# Antibody Fv variants against an archaeal AbrB/MazE/SpoVT family DNA-binding domain-containing protein

Target sequence: MDVEFLARLQAQNRIQIPVEIRQRFKLKPKEFLEVEVKSLERYDTETFYAKLKPDGRITIPWEIVQVLEIKPGNLLRVRLRAEEE

Starting heavy chain (HC) and light chain (LC), each numbered sequentially: VH: QVQLVQSGAEVKKPGSSVKVSCKASGGTFSRRPPGWVRQAPGQGLEWVGSVFPGLDRTNYARKFQGRVTITADKSSNIAYMELTSLRFEDTAVYYCARIMFATSDEDPRSTSYILDVWGQGTTVTVSS VL: QSALTQPPSASGSPGQSVTISCTGTYNDNDDDDAVSWYQQHAGKVPKLMIFEVKFRPSGVPDRFSGSKSGNTASLTVSGLQAEDEADYYCSSFDIESKTTVFGGGTKLTVL

A model of the two together, with the target as the first chain:
Amino acid sequence: MDVEFLARLQAQNRIQIPVEIRQRFKLKPKEFLEVEVKSLERYDTETFYAKLKPDGRITIPWEIVQVLEIKPGNLLRVRLRAEEE
Amino acid sequence: QVQLVQSGAEVKKPGSSVKVSCKASGGTFSRRPPGWVRQAPGQGLEWVGSVFPGLDRTNYARKFQGRVTITADKSSNIAYMELTSLRFEDTAVYYCARIMFATSDEDPRSTSYILDVWGQGTTVTVSS
Amino acid sequence: QSALTQPPSASGSPGQSVTISCTGTYNDNDDDDAVSWYQQHAGKVPKLMIFEVKFRPSGVPDRFSGSKSGNTASLTVSGLQAEDEADYYCSSFDIESKTTVFGGGTKLTVL
């Protein structure tokens, strides 16, 4: 899997993974995703692991939010990568 | 591809200091401050510490508190670990390693650090 | 979390499974799943094999698996191969202090 989409940062530093992507790649809650986030304003990129929640969201680490200087409402470029299981 | 390249081997006398460098190439090292781990000859891995300069945090193992200083140059991809008042038992290979963040909690502050990319190591020998 | 105990050695024949234990993975953080496993071949640098008890980073074969029961985490190597001969270290991470504790290591020998 190697897929990219745009998402807005929500409250509690969460982003929604589109249902189409979750269904296409059979993403399961409680599994970790390798996530790359790019701030569209600053052209900075950070990568982390995040556990997929049952509601289809992931949480961005507080450290990443501070380093990228992003806030709720900001638009982010999100990239997900995984080798097939 | 992130690679971590460390400074060369050092031979030091007891009571002196050593400063090991770690340079990131091809990555975002300045935003992912390295952790430092050492390994004495024939022994296991031991955490030394890390820093997060953008957040004004230091995370030194208790054993090294007061003797270690870890810095990172925000304007370059170079980090340093300085260990003072060297003893014979400080003889070890010193590794820098990239910290990768993992969050499994609803609290964005509940983030664990894992060490996913390792430098080649710097041998520090303390002898008289 | 003050110490992680691993057996000093383990062994198996090619094609078999070997399990390495790591006891005392409990720590002060809210998530007792902050357990990782590192592989180190002789004379080489460590490599991350497992994090968060059971997650494999990209490029780690699925014959390496992790689990946890009570205060003991386990690394299982199935379909044992000669290149699996290495030292294996567990670690736990304290979220509050942001520090890592390593186990003493297990030397895995492939017979």

All structures and binding changes here come from a structure prediction model, not from measurement.

## The target strand around Y49

Round 1 combines HC R32S in CDR-H1, HC T111I in CDR-H3 and framework LC F51Y, and predicted binding is greatly reduced. In the starting design, HC R32 forms a salt bridge with target E46, HC T111 hydrogen-bonds to target E63, and LC F51 lies against target F32 and Y49. Serine lacks the charge and isoleucine the hydroxyl for those polar contacts, but the variant cannot be placed reliably, so the cause is uncertain.

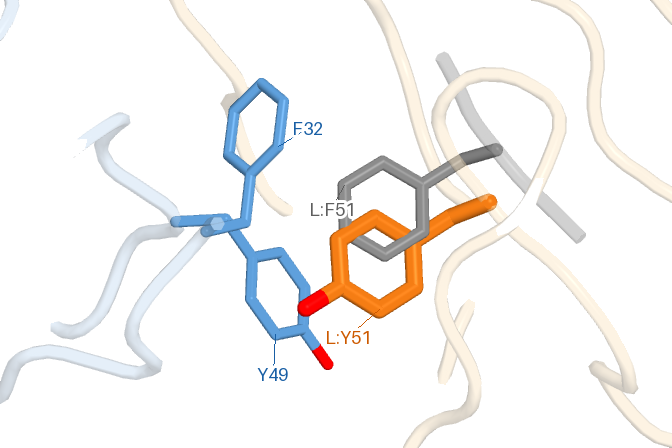
LC F51Y beside target F32 and Y49, with the old side chain gray, the new one orange and target residues blue. The close-ups each come from a single predicted structure, whose polar contacts are dashed; only those that persist from model to model count as bonds in the text.

Round 2 brings HC L55F in CDR-H2 and HC T103S in CDR-H3. The pair is predicted to bind more tightly and becomes the best design so far. HC F55 keeps the leucine's contacts with target W62 and Q66, though not E63. HC S103 retains backbone hydrogen bonds with target Y49 and K51, and trades packing against target T59 for a hydrogen bond to its backbone. Either the aromatic ring or the slimmer hydroxyl side chain could be responsible.

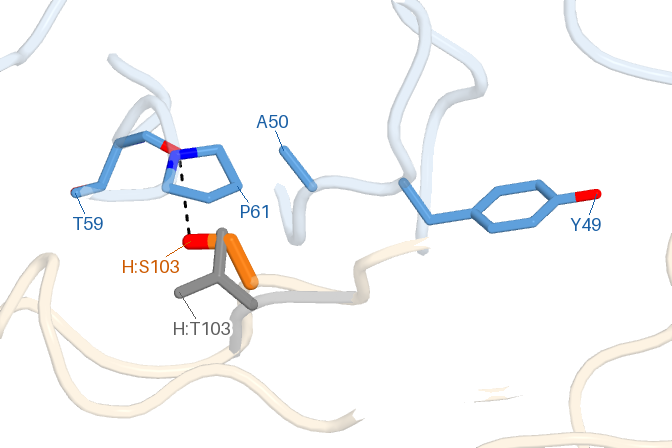
HC T103S with target Y49, A50, T59 and P61.

In round 3, HC R32K, HC S103Y and LC S58R in CDR-L2 are predicted to be very damaging. HC K32 keeps the salt bridge with target E46 but loses the hydrogen bond to the target T47 backbone. HC Y103 gives up target A50 and the bond to T59, suggesting a poor fit for a ring. LC R58 pairs with target E34 but also approaches the like charge of target R81.

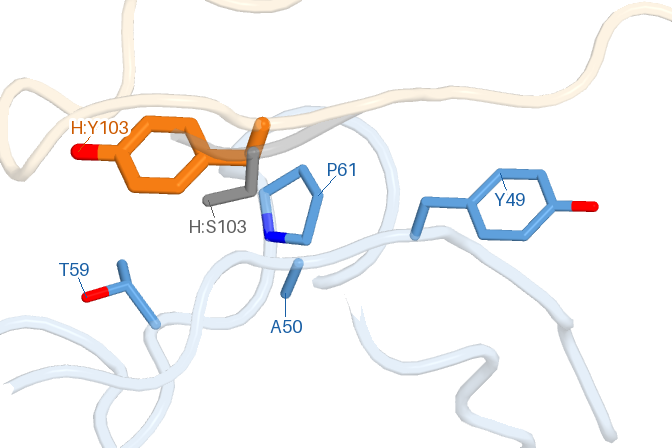
HC S103Y with target Y49, A50, T59 and P61.

## The W62 helix and neighboring surfaces

Round 4 introduces HC G54F in CDR-H2 with HC E106Y and HC R109H in CDR-H3. Predicted binding is improved, and all three are carried forward. Where glycine made no lasting contact, HC F54 reaches target Q66, V67 and E69, plausibly covering more of the helix. HC Y106 gives up a salt bridge with target R14 but still lies against R14 and K53, whose long side chains can accommodate a ring. HC H109 touches target W62, as the arginine did. The individual contributions cannot be separated.

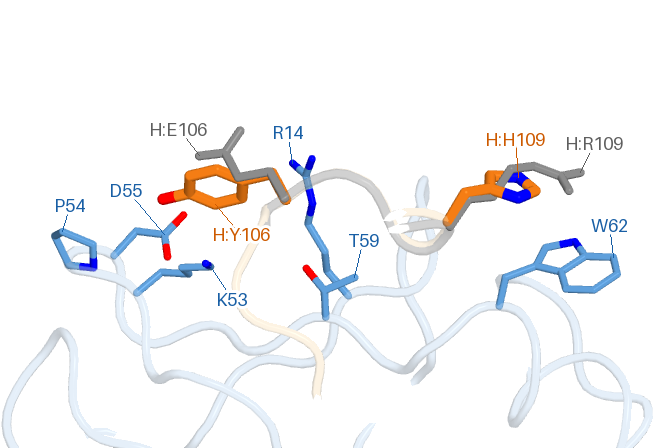
HC E106Y and HC R109H with target R14, K53, T59 and W62.

With HC R57L in CDR-H2, LC F51G and LC S58D, round 5 is predicted to bind far more weakly. No dependable pose emerges. Leucine cannot replace the salt bridge from HC R57 to target E63, glycine removes the ring against target F32 and Y49, and aspartate would put a negative charge beside target E83.

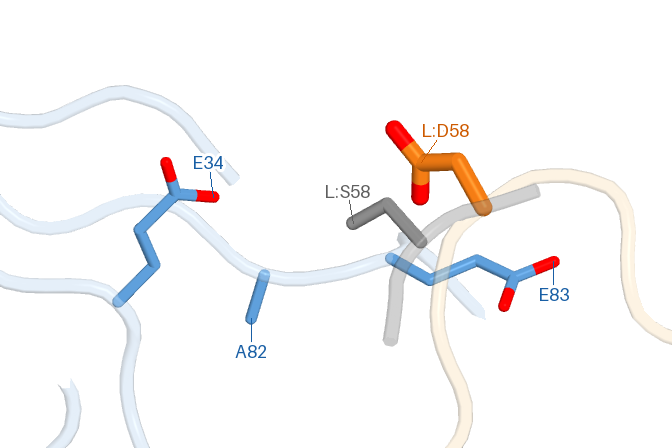
LC S58D with target E34, A82 and E83.

Round 6 pairs HC S103G with LC F51Q, and predicted binding is sharply reduced. The binder's position is again unresolved. Glycine loses the hydroxyl that bonds to target T59 and may loosen the loop, while glutamine is probably a poor partner for the target's F32 and Y49 rings.

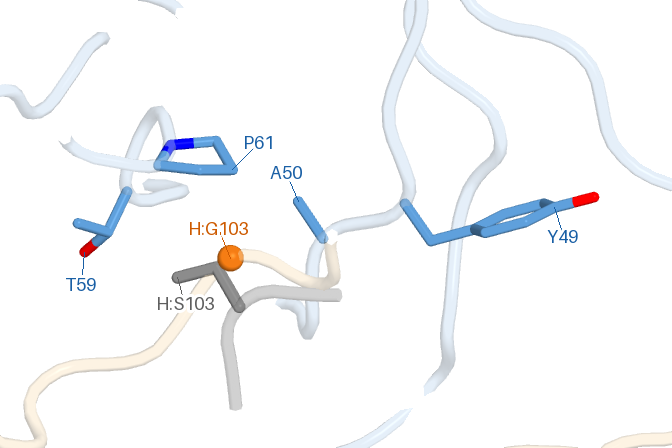
HC S103G with target Y49, A50, T59 and P61.

Round 7 tries HC F55Y, HC S103F and LC F55Y in CDR-L2, a set predicted to be severely damaging. Beforehand, HC F55 rests on target W62, E63 and Q66, and LC F55 on target E31 and F32. Each gains only a hydroxyl, so the bulky HC F103 is a natural suspect, though the model gives no trustworthy arrangement to check.

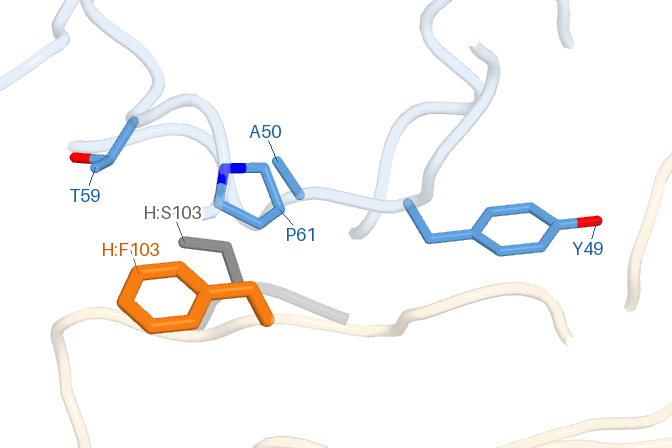
HC S103F with target Y49, A50, T59 and P61.

## CDR-H3 and its flanking contacts

For round 8, HC F101M and HC S104D in CDR-H3 join LC S58G, and predicted binding is reduced. HC M101 preserves contact with target P61, E63 and I64, HC D104 preserves contact with target F32, K51 and K53, and LC G58 only grazes target E83. These small local changes explain little. Elsewhere, CDR-H1 loses polar links to target T47, V67 and E69, which may matter more.

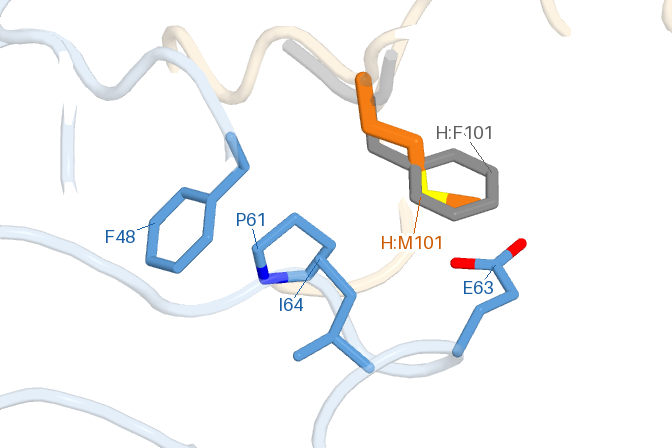
HC F101M with target F48, P61, E63 and I64.

Round 9, with HC T28D in CDR-H1, HC F101L and HC S104P, is predicted to bind much more weakly. HC position 28 stays clear of the target, and HC L101 no longer reaches target E63. HC P104 loses target F32 and the backbone hydrogen bond to target K53. Proline has no amide hydrogen and restricts the backbone, so it may distort this stretch.

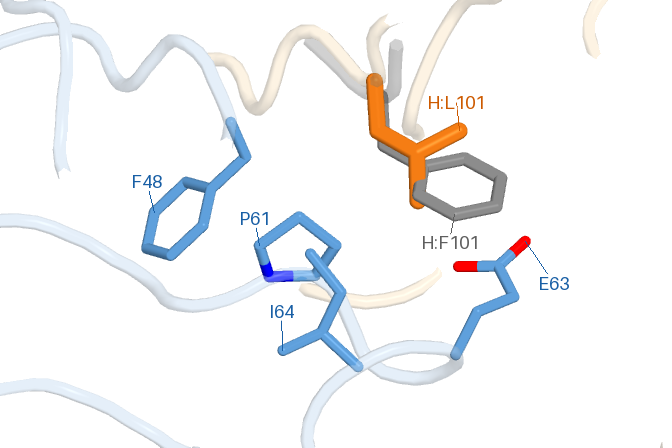
HC F101L with target F48, P61, E63 and I64.

HC R57Y and HC Y106R make up round 10, which is predicted to be damaging. HC Y57 loses the arginine's packing against target W62 and its salt bridge with E63. HC R106 keeps its backbone bond to target R14 but stops resting on R14 and K53, perhaps because like charges repel.

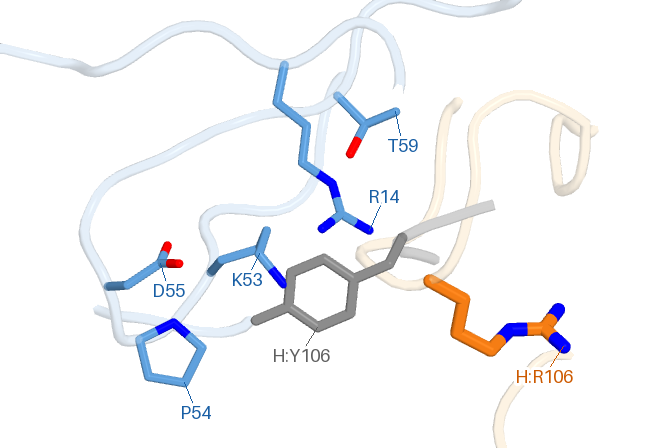
HC Y106R with target R14, K53, P54, D55 and T59.

In round 11, HC R31K in CDR-H1, HC F55H and HC P108M in CDR-H3 greatly reduce predicted binding. HC K31 moves its salt bridge from target E69 to D44 and loses a hydrogen bond to the V67 backbone. HC H55 lets go of target E63. HC M108 retains the backbone bond with target W62 but none of proline's packing against N13, T59 and W62, suggesting that the compact ring suits this spot.

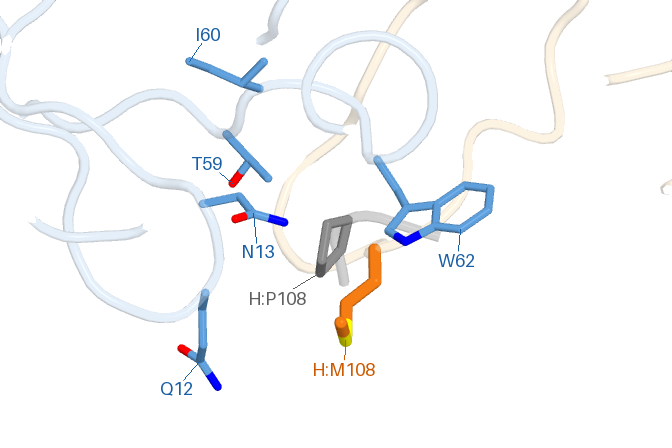
HC P108M with target Q12, N13, T59, I60 and W62.

Round 12 changes CDR-H3 through HC S104N, HC Y106V and HC Y113E. The variant is predicted to bind far more weakly. None of the new residues holds a contact, so HC 104 loses target F32, K51 and K53, and HC 106 loses target R14 and K53. HC Y113 only brushed target E63, but a glutamate there could repel it. This part of the loop appears to disengage.

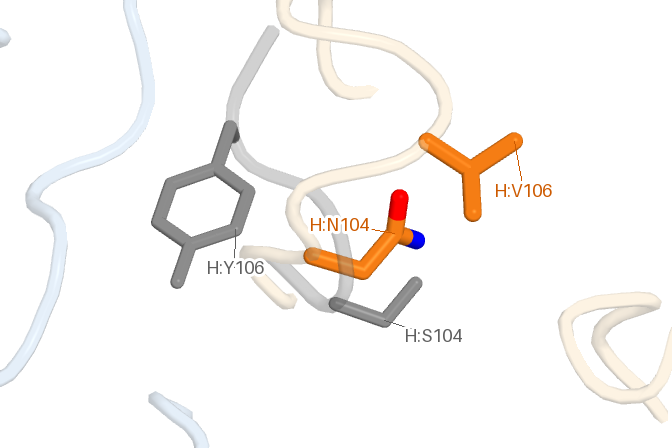
HC Y106V and HC S104N, with the old binder laid onto the new pose and no target residue near enough to draw.

Round 13 tests HC S104Q, HC H109M and LC S58L, and predicted binding is essentially unchanged, so the best design so far stays. HC Q104 keeps the serine's contacts and adds a hydrogen bond to target K51. HC M109 still meets target W62, and LC L58 extends from target E83 to R81 and A82. The set appears tolerated, although its extra contacts bring no predicted gain.

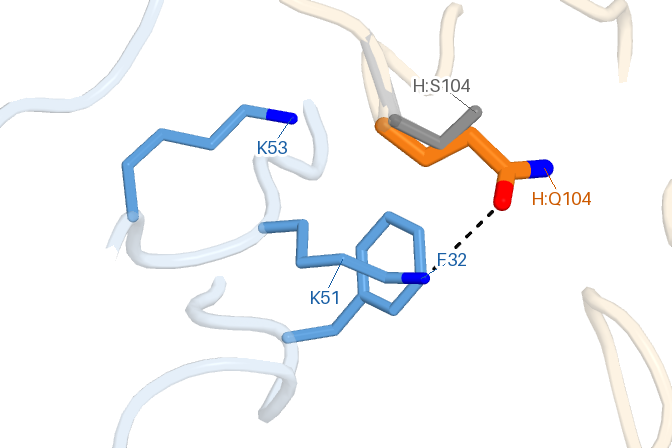
HC S104Q with target F32, K51 and K53.

## The F32 and Y49 patch and surrounding loops

Round 14 alters CDR-L2 with LC E52K and LC P57F, and predicted binding is strongly reduced. LC K52 still touches target F32, and LC F57 leans on target Y49, which proline scarcely reached. These contacts do not explain the result. Charge reversal or an altered loop shape might, and HC R31 also loses its bonds to target V67 and E69.

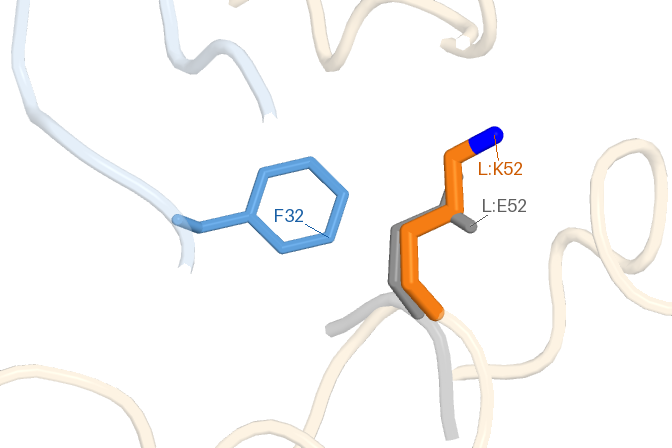
LC E52K beside target F32.

HC T28L, HC S103L and LC F51H, in round 15, are predicted to be highly damaging. HC L28 makes no lasting contact. HC L103 loses target A50, the hydrogen bond to T59 and the backbone pairing with K51, as if its bulk pries the chains apart. LC H51 keeps target Y49 but loses F32.

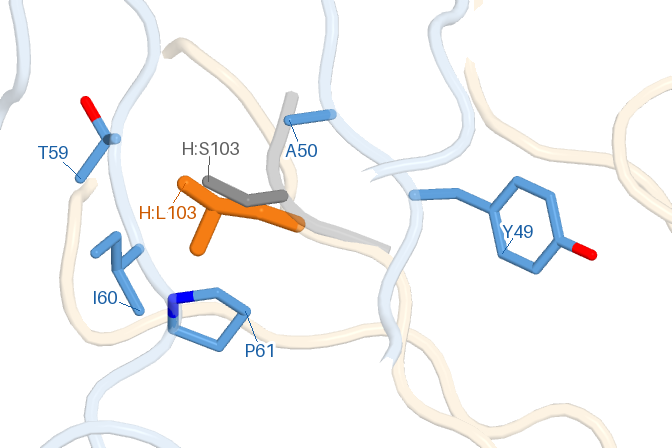
HC S103L with target Y49, A50, T59, I60 and P61.

Round 16 combines HC R57L, HC H109W and LC E52Y and is predicted to bind much more weakly. HC L57 leaves target W62 and E63, forfeiting the salt bridge. HC W109 and LC Y52 retain their respective partners, target W62 and F32, but HC P108 stops packing against W62, possibly displaced by its larger neighbor.

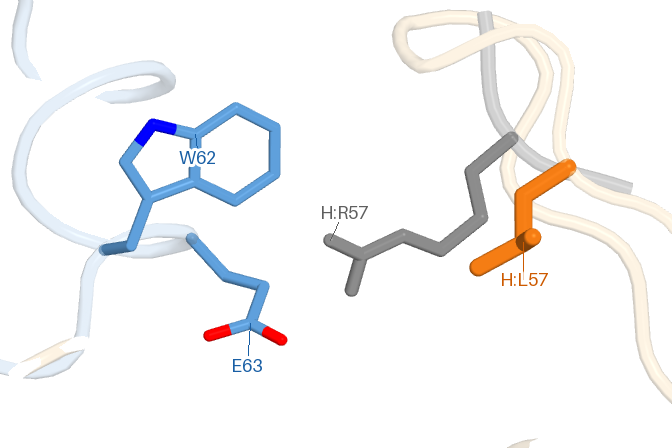
HC R57L with target W62 and E63.

Round 17 brings HC R31T, HC S103R and LC F55Y, and predicted binding is greatly reduced. HC T31 hydrogen-bonds to target E46 but loses the bonds to V67 and E69. HC R103 keeps the backbone pairing without the bond to target T59, and HC R57 detaches from target W62 and E63. New hydrogen bonds from LC Y55 to target K30 and K51 apparently do not compensate.

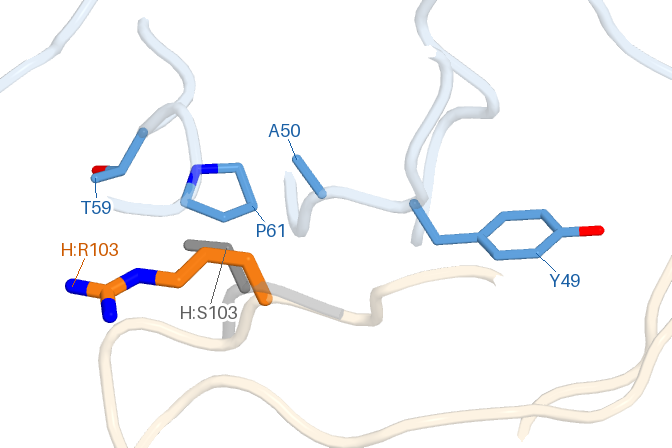
HC S103R with target Y49, A50, T59 and P61.

Round 18 introduces HC P34I in CDR-H1 with HC A102V and HC I114L in CDR-H3. The set is predicted to be advantageous and is kept. HC V102 sits against target F32 and Y49, and HC L114 against Y49, where their predecessors made only glancing contact. Better filling of this aromatic patch is a plausible reason. HC 34 has no steady target contact before or after, but an indirect effect remains possible.

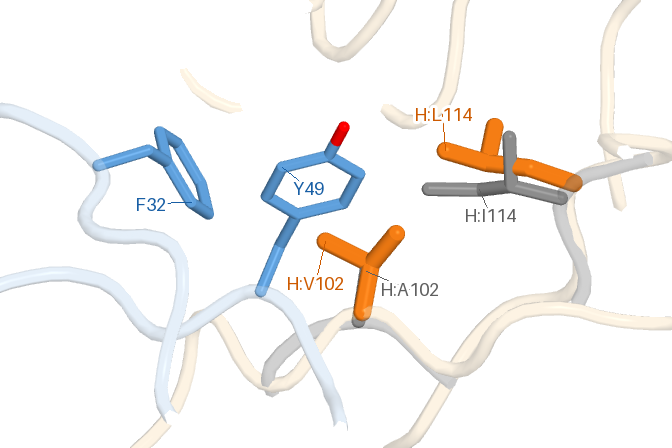
HC A102V and HC I114L with target F32 and Y49.

## What the target wants

The best design overall is predicted to bind much more tightly than the start. It carries HC P34I, G54F, L55F, A102V, T103S, E106Y, R109H and I114L, with the LC unchanged.

Final sequences: VH: QVQLVQSGAEVKKPGSSVKVSCKASGGTFSRRPIGWVRQAPGQGLEWVGSVFPFFDRTNYARKFQGRVTITADKSSNIAYMELTSLRFEDTAVYYCARIMFVSSDYDPHSTSYLLDVWGQGTTVTVSS VL: QSALTQPPSASGSPGQSVTISCTGTYNDNDDDDAVSWYQQHAGKVPKLMIFEVKFRPSGVPDRFSGSKSGNTASLTVSGLQAEDEADYYCSSFDIESKTTVFGGGTKLTVL

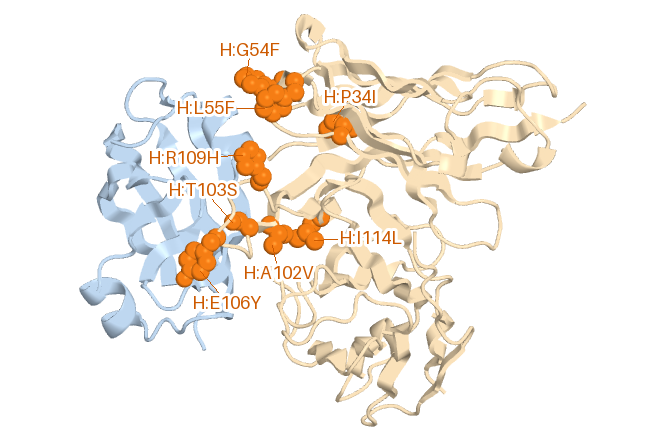
The whole final complex, with the target pale blue, the binder pale orange and side chains that differ from the start as orange spheres.

Because mutations always came in groups, preferences at single positions are inferences. The predictions favor a CDR-H3 whose backbone pairs with target Y49 and K51 through HC F101 and HC S103, with a small hydroxyl side chain at HC 103. They favor hydrophobic cover for target F32 and Y49 from HC V102, HC L114 and LC F51, and aromatic rings at HC 54 and 55 along the W62 helix. HC Y106 suits target R14 and K53, HC P108 fits against target W62, and HC R31 and R32 complement acidic target D44 and E46.

The predictions argue against bulk or glycine at HC 103, proline at HC 104, positive charge at HC 106, and replacing LC F51 or HC R57. Extra contacts alone are no assurance of tighter predicted binding.